# Mutational analysis of a nanobody designed against a *Brevibacterium* DUF3024 protein

The target is a DUF3024 domain-containing protein from *Brevibacterium*: MAIPERDIRRIEEWCLEHSPEELRQRTYVTCTVSRLLVTISLWNLCPGRSGEDHDWIEETFARLRYTASRGEWSIYRMNRNLRWRYYDLFMPSPDINAALRCIDRDETFAFWG

The starting nanobody, numbered sequentially along its chain, is: QVQLQESGGGLVQAGGSLRLSCAASGTISSILLMGWYRQAPGKEREFVATIHDDGSTLYADSVKGRFTISRDNAKNTVYLQMNSLKPEDTAVYYCAVGVALPYNPGLKRTYWGQGTQVTVSS

The predicted pose of the binder on its target:
């Protein structure tokens, strides 16, 4: 079973909305699809160790899981030990927009920053 | 850029009350979310409460009915009224604020305070 194509397109659109052209030279968001998982990363251009070079730094902060047997999305967050933990404040939902809005509002400081 | 100053912690008897405050200062565009986390010795940092700029609130189950979060947008300050305190509420309490990025309202930067100790004795 696979992620619905409509949902993939919505997730990709959401990532572009979070990567406005004015900021893309310094920051952007990527969504990487692998089977039933979508991994979301924030990329920032940071000064190198000496401050002369710049490195893109990836912070993977959210993961969407599609459970095909129920047709529902769930959210995982990265903990301090670099392990995925189920985000139990989001009830699994067939509505991808509800999951993306939950990440946007970030009511527990779980995702952004 | 943004500095957070927590106050109001201390030692209190079980059943007592404390009110925590956290004032944000510096270069501040828009504060979307303010809140509190806590960390007891030997435990992971845990969510306590948040309040969004539209006034909506969210509480951890362990504090519902006892703690009340509020914010004063004119002072960029968030408050946590803690009533009916229990020894298990003993922790360092950390203030957090999420400040909107100017050109991307879906992105924000989170700033954390240095923490204030709350100790509840039996």

All structures and binding outcomes described here are computed predictions rather than measurements.

## CDR2 and the CDR3 edge

Round 1 tests T50E. In CDR2, Thr50 hydrogen-bonds to the backbone of target Glu107 and lies against both that residue and Phe109. With this mutation, predicted binding gets much worse. The variant cannot be placed on the target with confidence. A plausible reason is that glutamate is too long for the site and brings negative charge toward an already acidic loop.

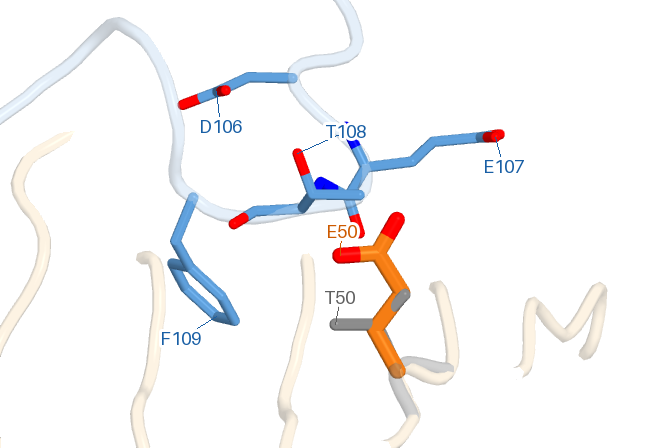
T50E laid onto the parent pose near target Asp106, Glu107, Thr108 and Phe109, with the old side chain gray, the new one orange and target residues blue. Throughout, dashed lines are the polar contacts of just the one model drawn; the description keeps to bonds found in a majority of the models.

Round 2 introduces G106R in CDR3, where Gly106 only grazes target His18, Asp104 and Trp112. Following this mutation, the nanobody is expected to bind more tightly. Arg106 rests against target Glu17 and His18 and forms a salt bridge with Glu17, so the gain probably comes from reaching a helix surface that glycine leaves largely unused. G106R joins the parent sequence, the best design so far, against which each new variant is compared.

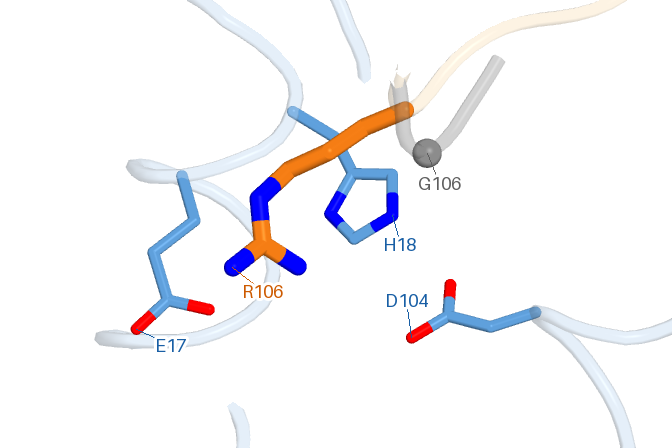
G106R with target Glu17, His18 and Asp104.

## CDR1 and its surroundings

Round 3 makes L33F in CDR1, replacing a leucine that contacts target Glu107 and Phe109. The mutation is predicted to be strongly destabilizing for binding. No reliable complex emerges, which suggests that the space is shaped for leucine and cannot take a rigid aromatic ring.

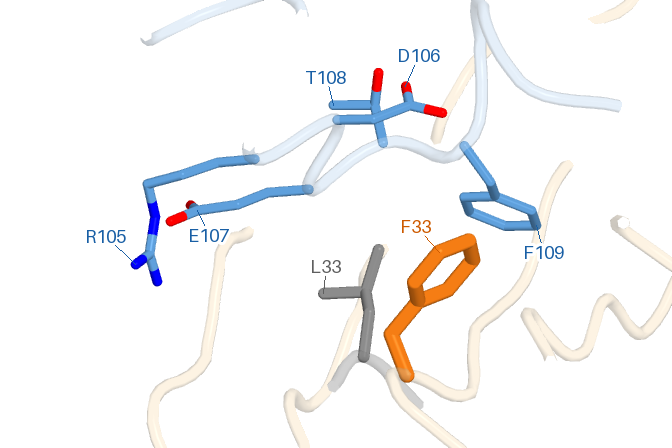
L33F beside the target loop from Arg105 to Phe109.

Round 4 tests S30R, at a CDR1 serine with no consistent target contact. Given this mutation, the model expects improved binding. Arg30 makes no lasting contact either, so the contacts do not explain the gain. S30R is carried forward alongside G106R.

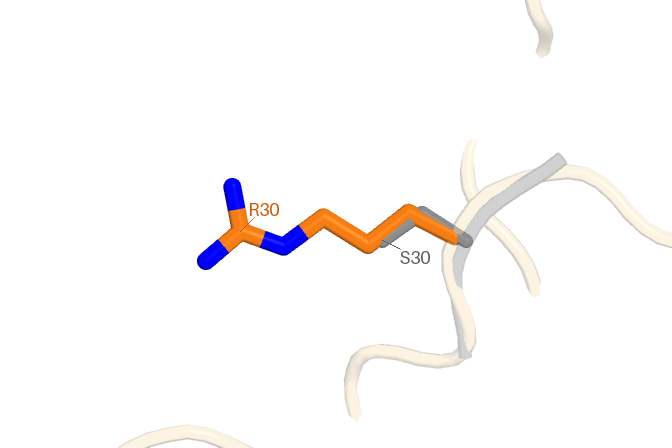
S30R, with no target residue close enough to be drawn.

Round 5 introduces G35W at the end of CDR1, where Gly35 just brushes target Phe109. Here, predicted binding gets far worse. The model finds no dependable binding mode. Glycine probably leaves room for the target's phenyl ring, and the bulky indole of tryptophan would compete for that room.

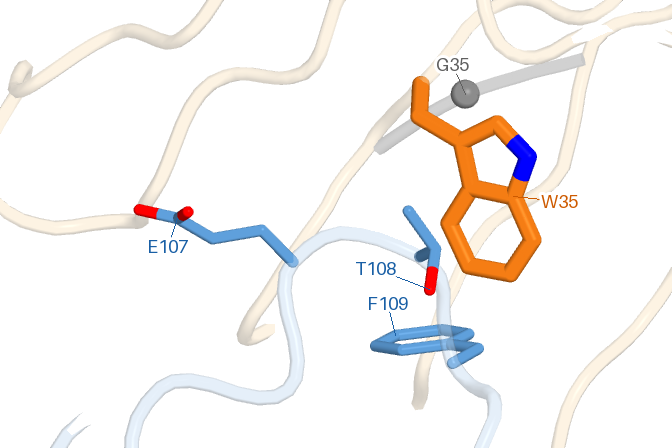
G35W with target Glu107, Thr108 and Phe109.

## The surface facing the Arg105–Phe109 loop

Round 6 makes L58P in CDR2. Leu58 has only glancing contact with target Leu89, Glu107 and Thr108. After this substitution, the nanobody is predicted to bind much less tightly. Its placement on the target becomes uncertain. Since little direct contact is at stake, the likelier cause is structural: proline lacks an amide hydrogen and restricts the backbone, which could distort this part of CDR2.

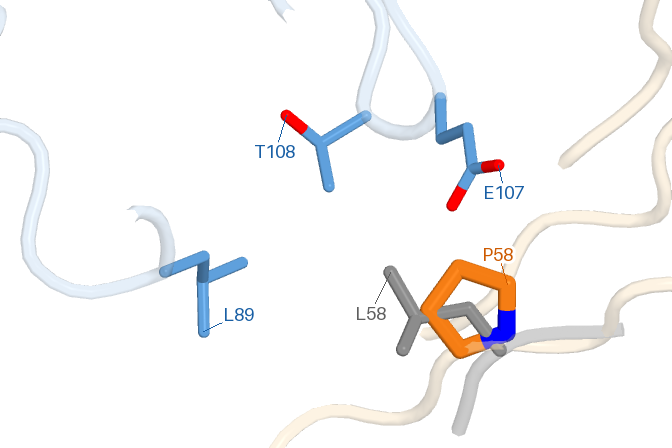
L58P with target Leu89, Glu107 and Thr108.

Round 7 tests T50I, again replacing the threonine that bonds to the backbone of target Glu107 and touches Phe109. The computed effect on binding is strongly destabilizing. As with glutamate, no trustworthy pose results. Isoleucine keeps threonine's branching and adds no charge, so repulsion cannot account for both results. Both replacements are larger and lack the hydroxyl, suggesting that the site needs a small hydrogen-bond donor.

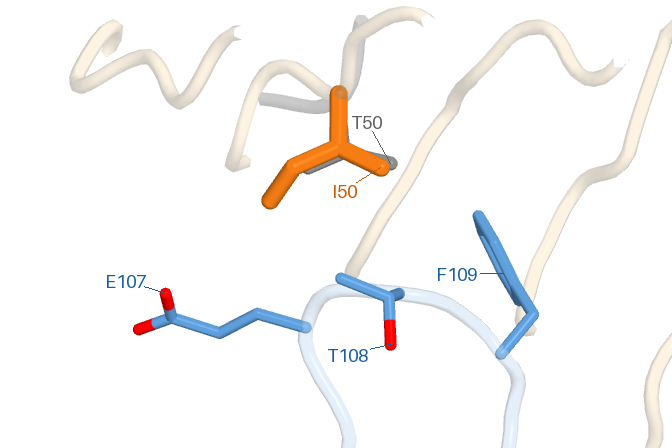
T50I with target Glu107, Thr108 and Phe109.

Round 8 introduces A96W at the base of CDR3, where the methyl group of Ala96 meets target Phe109. The model expects greatly diminished binding from this mutation. It cannot settle on an arrangement of the two chains. As at position 35, a large ring probably fills space that Phe109 needs.

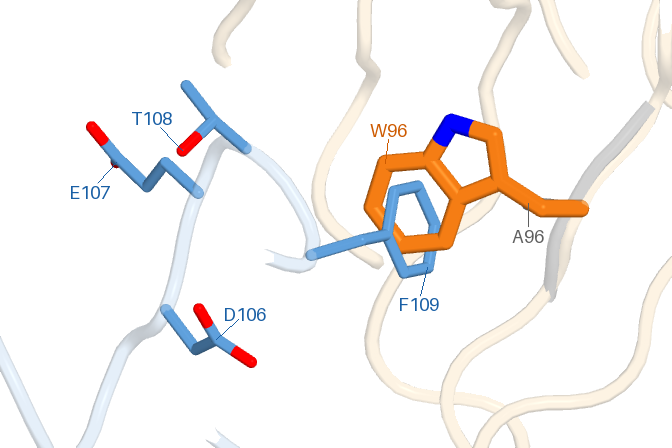
A96W laid onto the parent pose, with target Asp106, Glu107, Thr108 and Phe109.

Round 9 makes H52L, replacing a CDR2 histidine that lies against target Arg105. With leucine here, predicted binding becomes much worse. The variant has no well-defined position on the target. A flat, polar imidazole may suit the arginine in a way that a branched hydrocarbon cannot. In the starting design, His52 also hydrogen-bonds to the Arg105 backbone, which the leucine side chain could not do.

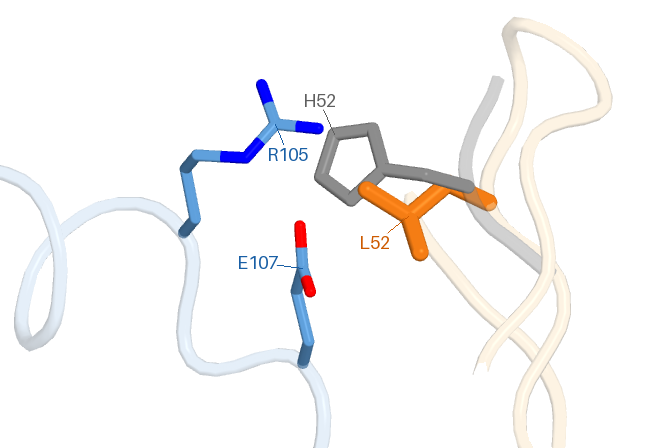
H52L with target Arg105 and Glu107.

## Hydrophobic contacts in CDR3 and CDR1

Round 10 tests L107F in CDR3, where Leu107 sits against target His18 and Trp112. Following the mutation, the nanobody is expected to bind far less tightly. Phe107 keeps these partners and also reaches target Thr27, Val29 and Leu42, while binder Lys108 gains a salt bridge to target Asp106. The added contacts do not explain the loss, although the ring may fit only at the cost of strain.

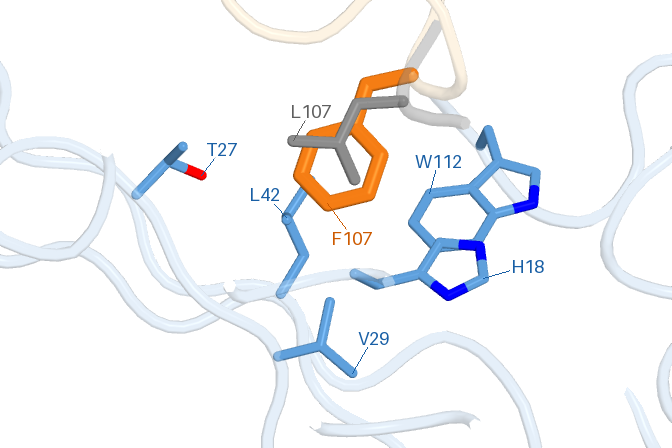
L107F among target His18, Thr27, Val29, Leu42 and Trp112.

Round 11 repeats L33F, now in a parent sequence that includes S30R. Leu33 still contacts target Glu107 and Phe109. The prediction is again strongly destabilizing for binding. The complex remains poorly defined, so the nearby Arg30 does not appear to make the ring any easier to accommodate.

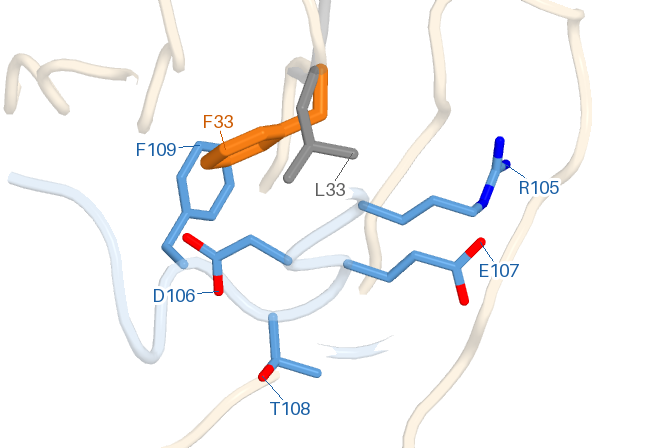
L33F laid onto the parent pose, beside target residues Arg105 to Phe109.

Round 12 introduces L107S, shortening the side chain that meets target His18 and Trp112. Given this change, the model expects diminished binding. Ser107 hydrogen-bonds to His18 and still touches Trp112. Binder Lys108 again pairs with target Asp106, while binder Asn104 loses contact with target Leu23. The new polar bonds apparently do not repay the lost hydrophobic surface. Taken with L107F, which costs more, this points to a site best filled by a medium-sized aliphatic side chain.

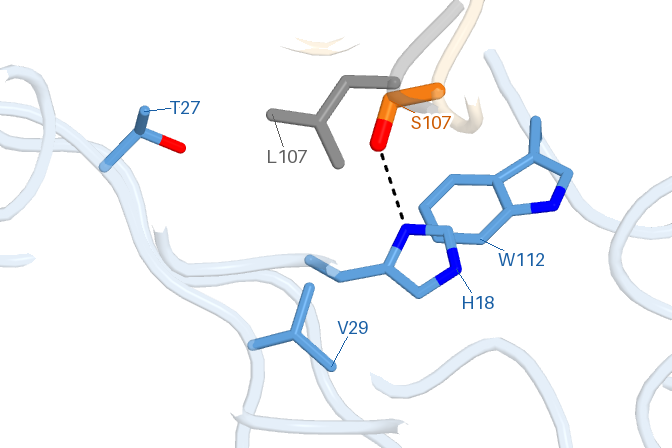
L107S with target His18, Thr27, Val29 and Trp112.

Round 13 makes L33I, exchanging the leucine beside target Glu107 and Phe109 for its isomer. In this case, predicted binding gets much worse. Ile33 touches the same residues and the salt bridge from binder Lys108 to target Asp106 appears, so the contacts offer no clear explanation. Because isoleucine and phenylalanine are both hydrophobic and both fare poorly, the exact shape of leucine probably matters.

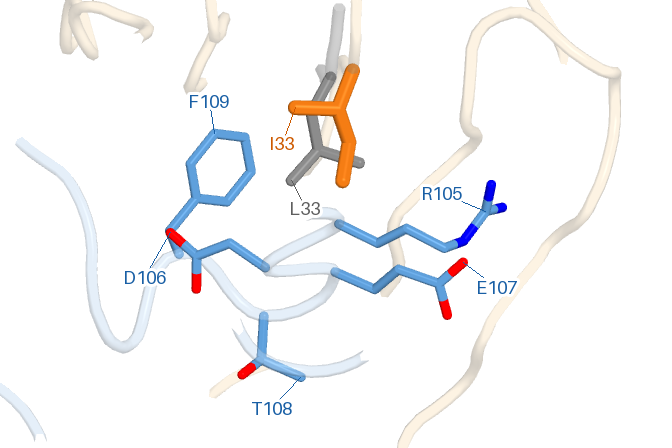
L33I beside the target loop from Arg105 to Phe109.

## The CDR3 loop and its support

Round 14 tests T110D in CDR3. Thr110 contacts target Phe109 and Gly113 and hydrogen-bonds to the backbone of target Trp112. With aspartate in its place, the nanobody is predicted to bind less tightly. Asp110 keeps the packing but loses the hydrogen bond and sits close to the like charge of target Asp106, and both changes are likely to contribute. Elsewhere, binder Arg106 gains a hydrogen bond to the backbone of target Glu17 and Lys108 pairs with target Asp106, apparently without making up the difference.

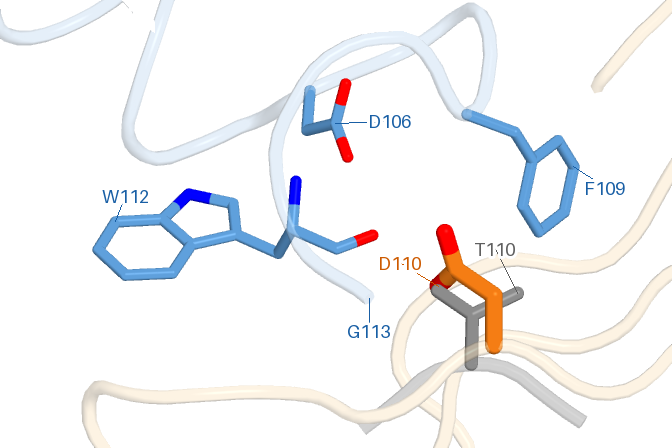
T110D with target Asp106, Phe109, Trp112 and Gly113.

Round 15 introduces G98F at a CDR3 glycine in faint contact with target Phe109. The mutation is modelled as strongly destabilizing for binding. No convincing docked structure is obtained. The added ring may crowd Phe109, or CDR3 may need a backbone conformation that glycine adopts more easily.

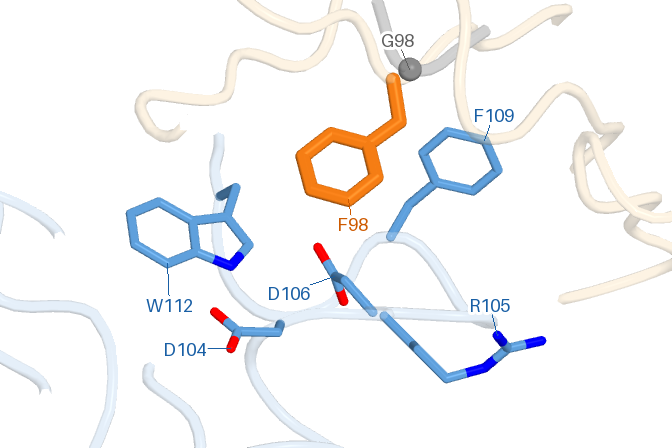
G98F with target Asp104, Arg105, Asp106, Phe109 and Trp112.

Round 16 makes L101Y, at a CDR3 leucine that does not consistently reach the target. For this variant, the model expects improved binding. Tyr101 settles against Thr27 on a target strand. Its greater length probably spans a gap that leucine cannot, at an edge of the interface with room for a ring. L101Y enters the parent sequence.

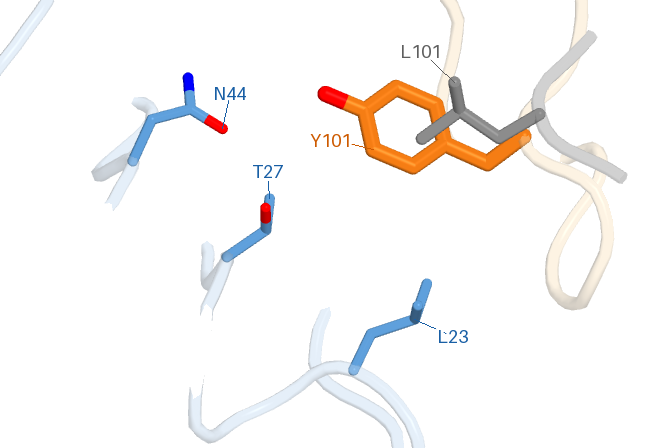
L101Y with target Leu23, Thr27 and Asn44.

Round 17 tests M34V in CDR1, where Met34 makes only marginal contact with target Phe109. With valine here, predicted binding gets far worse. Val34 is just as marginal a contact, but binder Tyr101 no longer meets target Thr27. This methionine usually points into the nanobody core, so a shorter, branched replacement may shift the loops that it supports.

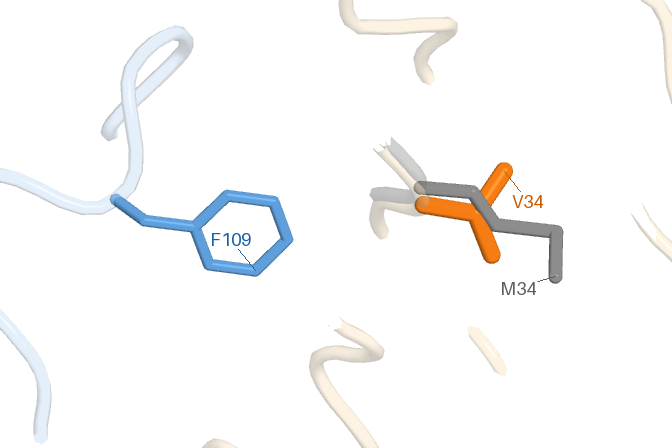
M34V with target Phe109.

## The assembled interface

The best design overall carries S30R/L101Y/G106R. It is predicted to bind far better than the starting nanobody, although its modelled interface is only moderately certain.

Its sequence is: QVQLQESGGGLVQAGGSLRLSCAASGTISRILLMGWYRQAPGKEREFVATIHDDGSTLYADSVKGRFTISRDNAKNTVYLQMNSLKPEDTAVYYCAVGVAYPYNPRLKRTYWGQGTQVTVSS

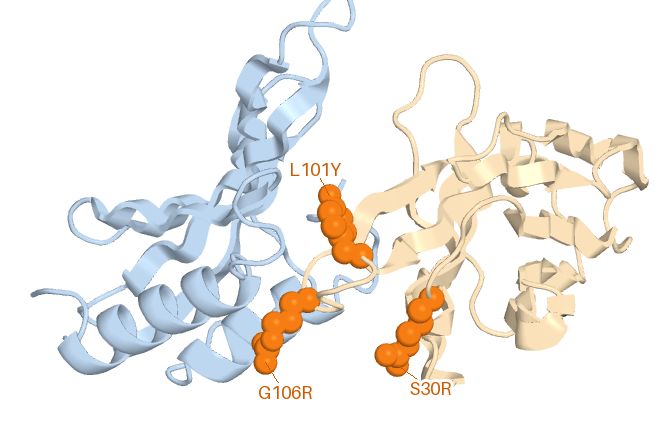
The whole final complex, with the target pale blue, the nanobody pale orange and the side chains that differ from the start as orange spheres.

The predictions favor a close, precisely shaped fit around the target loop from Arg105 to Phe109. On the binder, this means leucine at 33, a small hydroxyl-bearing residue at 50 for the Glu107 backbone, and very small residues at 35, 96 and 98 beside Phe109. Binder His52, Asp54 and Ser56 give target Arg105 a polar, partly acidic setting, while framework Tyr37 and Phe47 meet target Thr108. Of these, Asp54, Ser56, Tyr37 and Phe47 are not tested by mutation.

In CDR3, the predictions favor leucine at 107 against target His18 and Trp112, and threonine at 110 for the backbone of that tryptophan. The gains lie at the margins: a long, positive side chain at 106 for target Glu17, a tyrosine at 101 for target Thr27, and an arginine at 30 whose benefit is unexplained.

They disfavor bulky rings crowded around target Phe109, acidic side chains near target Asp106 and Glu107, and changes likely to disturb the scaffold, such as proline at 58 or valine at 34. Extra contacts alone are a poor guide, since the salt bridge between binder Lys108 and target Asp106 appears in several variants predicted to bind less well and is absent from the best design.